Client: The target is Group 1 truncated hemoglobin from Shimazuella.

Target sequence: MEDESIYDSFGGEKTIAAIVHEFHHLLVTDEKLAHYFQDVNLNHLRIGQMTLLIIYLFGGPNRYHGKNMREIHKGLYISSEAYERAVTHFKKAMKKYNTPIRLMAKVEALLRGVKPHIVMK

Starting nanobody: QVQLVESGGGLVQPGGSLRLSCVASGFTFRDSIDNWFRQAPGKEREFVAGVISGIGSTYYADSVKGRFTVSRDDAKNTVYLQMNSLKPEDTGVYYCKRLELKRFRELWGQGTQVTVSS

Modelled complex:
Amino acid sequence: MEDESIYDSFGGEKTIAAIVHEFHHLLVTDEKLAHYFQDVNLNHLRIGQMTLLIIYLFGGPNRYHGKNMREIHKGLYISSEAYERAVTHFKKAMKKYNTPIRLMAKVEALLRGVKPHIVMK
Amino acid sequence: QVQLVESGGGLVQPGGSLRLSCVASGFTFRDSIDNWFRQAPGKEREFVAGVISGIGSTYYADSVKGRFTVSRDDAKNTVYLQMNSLKPEDTGVYYCKRLELKRFRELWGQGTQVTVSS
């Protein structure tokens, strides 16, 4: 059950990138989260950086060269509630791409490990 | 089976320092999320500090920020928690947890007691 990375379980980066693109769409259209993404000129860069970060966190190649998790989220004051709302959107994105339930559970466990690095409080 | 083992706890006076170590007992992947938690008697376990390798991410709970430092020594397969300016409210059992990214495996330590008391 734990002898394969999340990245390998998705078969590499193509499906992950599609999920992240949908995730970003759900985030920017959510009334309670959209204010974090007001500069739409950064959307393409954001999606690209988020994809690289998620690929690494899923156990894939580390091509991420951006700021650390705390620096990325500095000044945003992301609450636990906002984070859990974002997790729900990530689950919706994975479900859109027919992600198996076992793999979704692994991603949720990963996101719980990441949560303290993002939530201010 | 790989185990995490915490050490370095003990009794210390307020204002003192301790350094906790979390050592993996066998092979573990370096690409990992390593978090420290603590639990005081009668309270829920809470996050203290953590690091995500490979992307340079460290984070601290507000209650310990500026006083505690998390670091890694990959050659020794060890994660450290340096605790300075200790307060009685830092008392509790401290646990380390590792989530390996390359094989997706969660590892926990058994905990080490830290007591801050005059």

Consultant: All structures and binding effects here are computed rather than measured, so they may be mistaken.

Client: Numbering sequentially along each chain, which direction does the predicted affinity for the target move with L99→V?

Consultant: Sharply downward. In the binder's CDR3, L99 packs against L110 on a target helix. Valine is also hydrophobic but has one carbon fewer, so it may not reach far enough. The mutant has no reliable modelled pose, which leaves that explanation tentative.

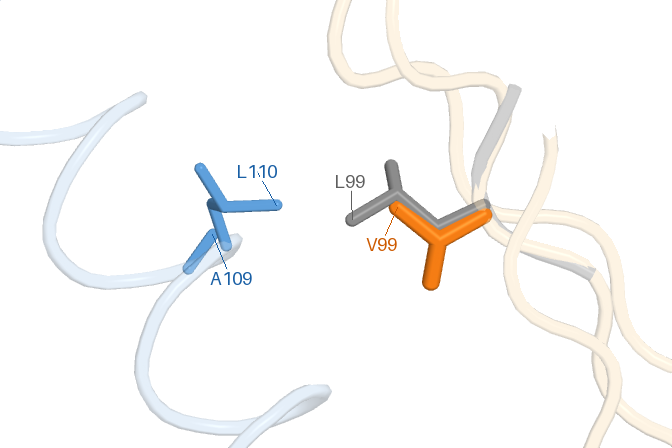
L99→V overlaid on the parent's pose near target A109 and L110, with the old side chain gray, the new one orange and target residues blue. Here and below, any dashes link polar atoms that lie close in one sampled model; the text follows the consensus of the predictions, so the two can differ.

Client: Is L101→R a predicted upgrade?

Consultant: No, a major downgrade. L101, also in CDR3, rests on the target's Y56 and L57. Arginine brings a charge to that hydrophobic patch, where giving up its surrounding water would probably be costly. Its contacts are unknown, because this mutant cannot be placed with confidence either.

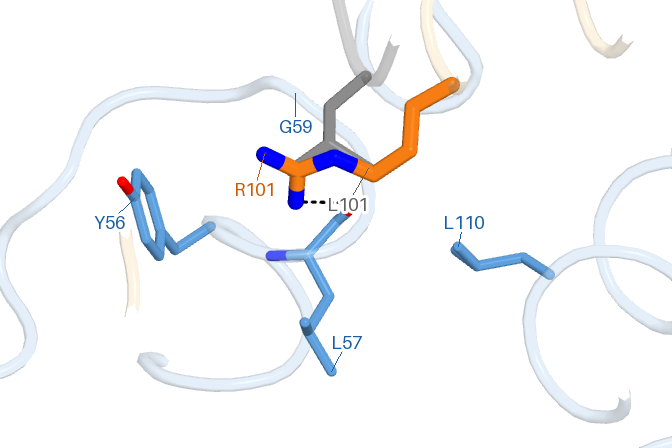
L101→R with target Y56, L57, G59 and L110.

Client: Which direction does modelled binding move with T58→I?

Consultant: Upward, and this mutant becomes the parent sequence. T58 in CDR2 only grazes the target's R70 and H117, and isoleucine grazes R70 alone. Elsewhere, binder Y59 loses a hydrogen bond to the target's V119 backbone, and binder F104 loses its packing on target L110. These contacts don't explain the gain. Isoleucine might support the binder's own local structure, but that is conjecture.

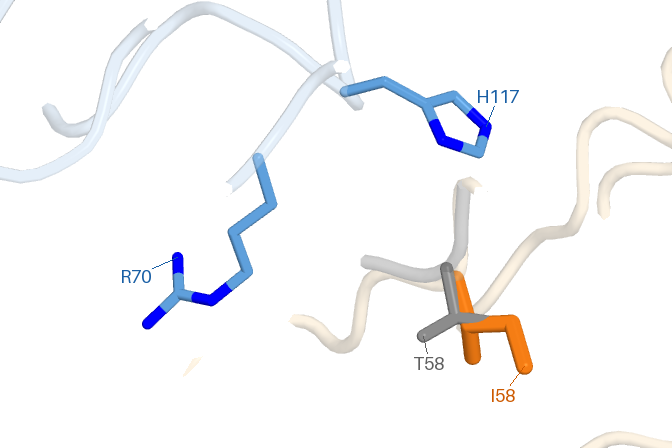
T58→I with target R70 and H117.

Client: Consider R105→G. Is it expected to raise, lower, or preserve binding to the target?

Consultant: Preserve it, so the parent sequence stays. Neither residue makes a lasting target contact from this CDR3 position, which probably explains why so large a side chain is dispensable. The binder's F104 gains a backbone hydrogen bond with target E4, its I33 slips off target G113, and its K65 no longer sits near the like charge of target R70, with little net effect.

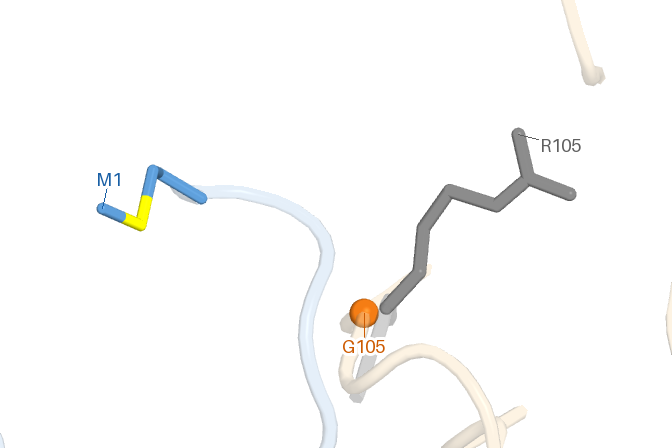
R105→G with target M1.

Client: Which way does the computed affinity go with G54→K?

Consultant: Downward. G54 in CDR2 forms a backbone hydrogen bond to N62 in a target loop. Lysine loses that bond and leans on target Y56 instead. Binder S53 gains a hydrogen bond to Y56 and the K65 charge clash with target R70 disappears, but neither compensates. Glycine can adopt backbone angles that strain other residues, and this loop may need them.

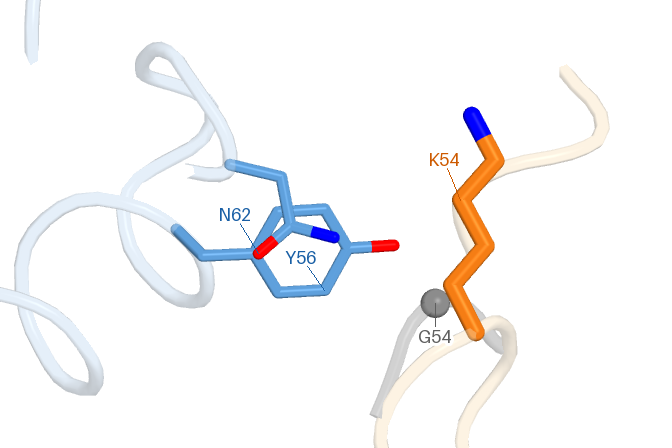
G54→K with target Y56 and N62.

Client: Do the predictions make V51→G an upgrade?

Consultant: No, more of a sidegrade, and it isn't carried forward. This CDR2 position just brushes the target's H117 with either residue, so the valine seems to contribute little directly. A new contact between binder D62 and target K121 brings no clear benefit.

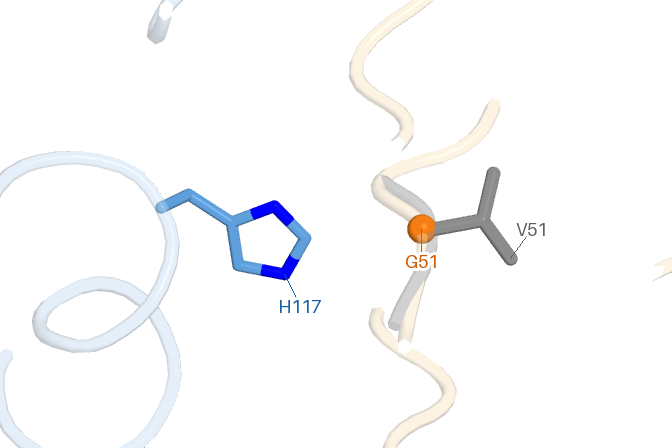
V51→G with target H117.

Client: Which direction does predicted binding move with I55→F?

Consultant: Downward. I55 in CDR2 nestles among the target's L53, Y56, Y64 and M69. Phenylalanine keeps the first three and adds L57 and N68, but loses M69, as does binder S57. Binder S53 gains a hydrogen bond to target Y56. The rigid ring seems to fit this hydrophobic pocket less well, even though it touches more of the target.

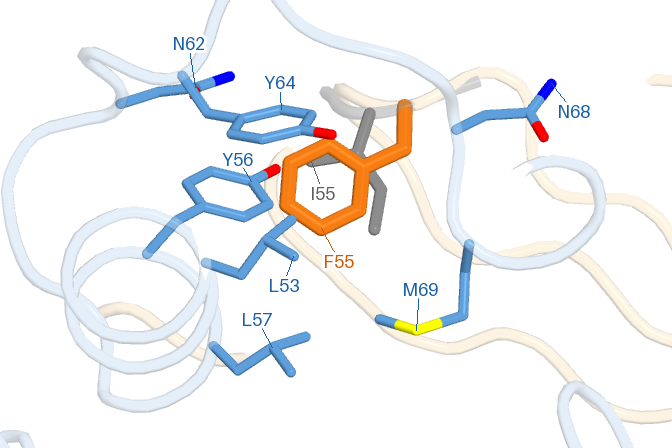
I55→F with target L53, Y56, L57, N62, Y64, N68 and M69.

Client: Consider I52→M. Does it raise, lower, or preserve the modelled binding?

Consultant: Lowers it. Both residues pack against the target's H117 from CDR2, and the only contact lost is between binder S57 and target M69. Methionine is longer and more flexible, so it may brace the loop less firmly than compact isoleucine does.

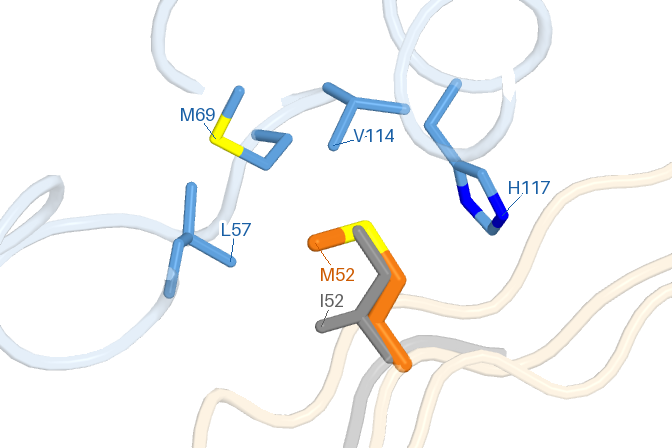
I52→M with target L57, M69, V114 and H117.

Client: Which direction does the expected affinity for the target move with N35→I?

Consultant: Steeply downward. The binder's N35, in CDR1, hydrogen-bonds to both the backbone of target G113 and target H117. Isoleucine is similar in size, but its side chain can make neither bond, probably leaving those polar groups without a partner. No dependable pose emerges for the mutant, so this reasoning rests on the parent's contacts.

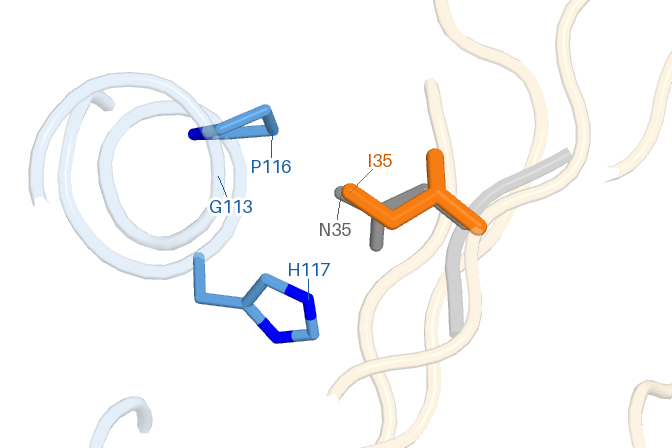
N35→I overlaid on the parent's pose near target G113, P116 and H117.

Client: Is I55→L a predicted upgrade?

Consultant: No, a sidegrade, so isoleucine stays. Leucine keeps the target's L53, Y56 and M69 and trades Y64 for L57. Binder Y59 comes off target P116, and the charge clash between binder K65 and target R70 goes away. Set beside phenylalanine, this suggests that the pocket accepts a branched aliphatic side chain of this size, perhaps because it stays in touch with M69.

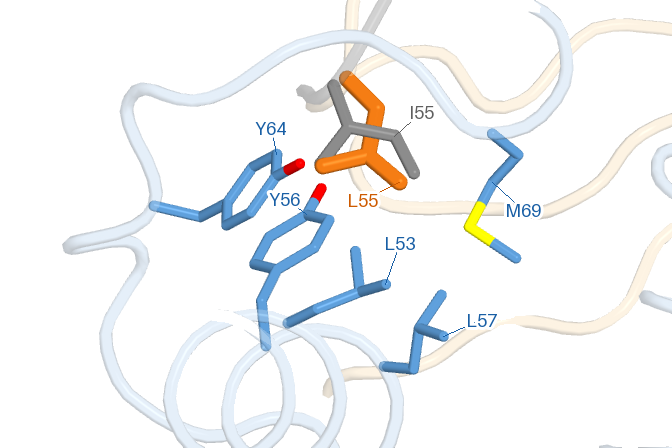
I55→L with target L53, Y56, L57, Y64 and M69.

Client: Where does computed binding go with I52→L?

Consultant: Downward. Leucine still packs on the target's H117 and even reaches L57, so the contacts don't account for the drop. Like methionine, though, it lacks isoleucine's branch next to the backbone, and that shape may be what position 52 needs.

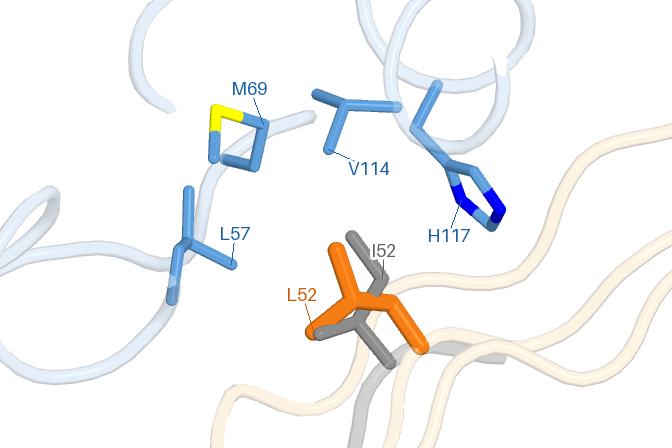
I52→L with target L57, M69, V114 and H117.

Client: Consider G54→Q. Is it predicted to raise, lower, or preserve binding?

Consultant: Lower it. Glutamine replaces glycine's backbone bond to target N62 with a hydrogen bond of its own and packs on target Y56, while binder S53 again gains a bond to Y56. Since a neutral residue that still reaches N62 also does worse, lysine's charge is unlikely to be the whole problem. Having a side chain here may itself be the cost.

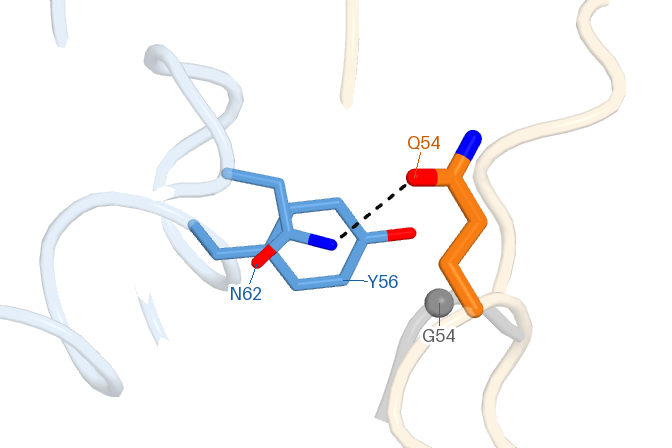
G54→Q with target Y56 and N62.

Client: Which direction does the modelled affinity move with L99→I?

Consultant: Upward, so the substitution joins T58→I in the parent sequence. Isoleucine packs on the target's L110 just as leucine does, and the unchanged contact leaves the cause open. Valine shares isoleucine's branching yet fares far worse, so I infer that the site needs the full bulk of leucine, with isoleucine arranging it more snugly.

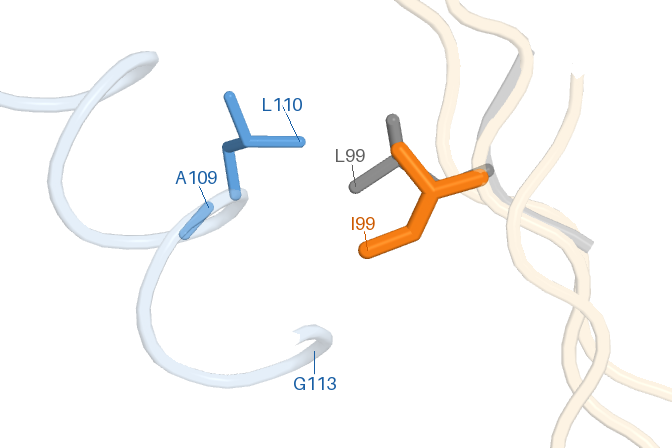
L99→I with target A109, L110 and G113.

Client: Is F104→W expected to be an upgrade?

Consultant: No, a sidegrade, and phenylalanine stays. In the current parent, F104 in CDR3 lies against the target's I6, K106 and L110 and shares a backbone hydrogen bond with E4. Tryptophan keeps that packing and extends it to target A109, but loses the bond. There seems to be room for either ring, with gain and loss roughly cancelling.

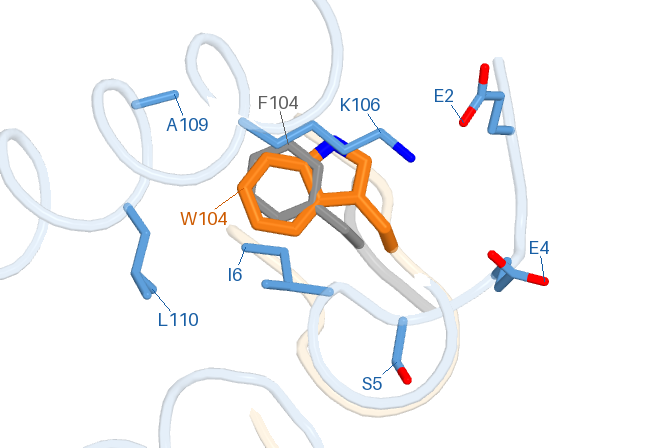
F104→W with target E2, E4, S5, I6, K106, A109 and L110.

Client: Which direction does predicted binding move with Y59→Q?

Consultant: Upward, and this mutant becomes the parent sequence. Y59 in CDR2 packs on the target's R70 and H117 and hydrogen-bonds to the H117 backbone. Glutamine keeps the packing without that bond, so the contacts offer no clear reason for the gain. A slimmer, flexible polar side chain may simply sit more comfortably between these polar residues.

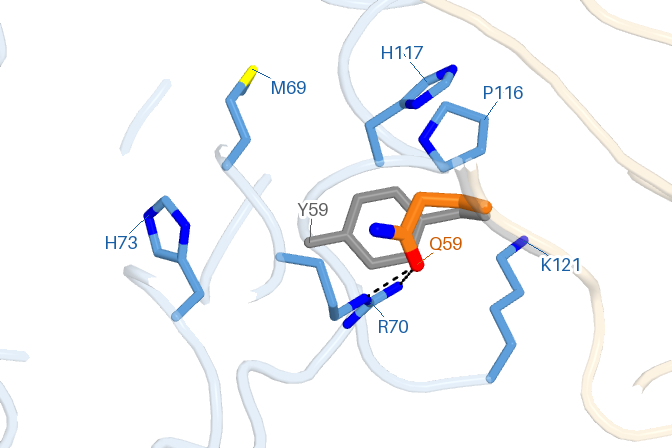
Y59→Q with target M69, R70, H73, P116, H117 and K121.

Client: Consider G54→H. Does it raise, lower, or preserve computed binding to the target?

Consultant: Lowers it greatly. Histidine gives up the bond to target N62, instead packing on target Y56 and bonding to it through the backbone. Binder D31 loses its hydrogen bond and packing with Y56, and binder S53 loses its backbone bond to it. New contacts from binder I33, I52 and K102 to target L110, V114 and S5, respectively, don't make up for this. The ring appears to displace the arrangement around Y56, again suggesting that glycine suits this spot.

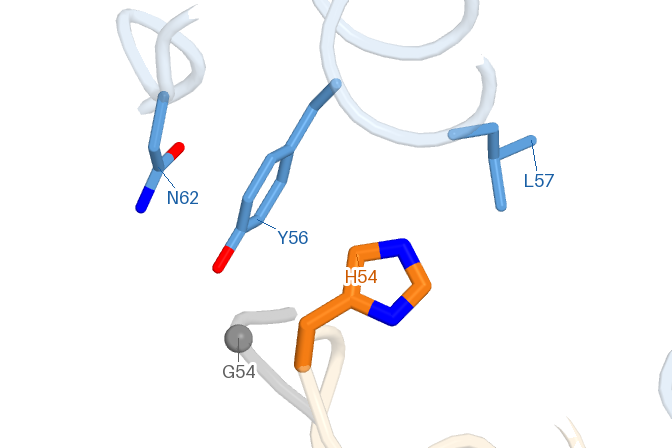
G54→H with target Y56, L57 and N62.

Client: Which design comes out best overall?

Consultant: The one carrying T58→I + L99→I + Y59→Q. It is predicted to bind far better than the starting nanobody, and its modelled interface is confident.

Final sequence: QVQLVESGGGLVQPGGSLRLSCVASGFTFRDSIDNWFRQAPGKEREFVAGVISGIGSIQYADSVKGRFTVSRDDAKNTVYLQMNSLKPEDTGVYYCKRIELKRFRELWGQGTQVTVSS

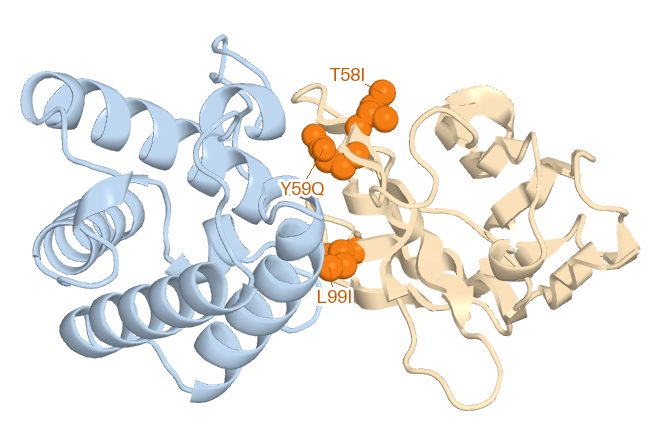
The whole final complex, with the target pale blue, the binder pale orange and the side chains changed from the start as orange spheres.

Client: What does this target want from a binder?

Consultant: The predictions favor closely fitted hydrophobic side chains on its helices. That means isoleucine at binder position 99 against target L110, leucine at 101 against Y56 and L57, isoleucine or leucine at 55 in the pocket lined by L53 and M69, and phenylalanine or tryptophan at 104 beside I6 and K106.

They also favor keeping the polar anchors. Binder N35 bonds to target G113 and H117, and binder G54 bonds to target N62 while leaving target Y56 available to binder D31 and S53. Near the target's H117 and R70, isoleucine is preferred at binder positions 52 and 58 and glutamine at 59, for less certain reasons. Positions 51 and 105 tolerate glycine.

The changes they disfavor in the binder are a smaller side chain at 99, arginine at 101, a hydrophobic replacement for N35, bulk at 54, a phenyl ring at 55, and leucine or methionine at 52. Extra contacts alone are a poor guide here, since several mutants touch more of the target yet are predicted to bind less well.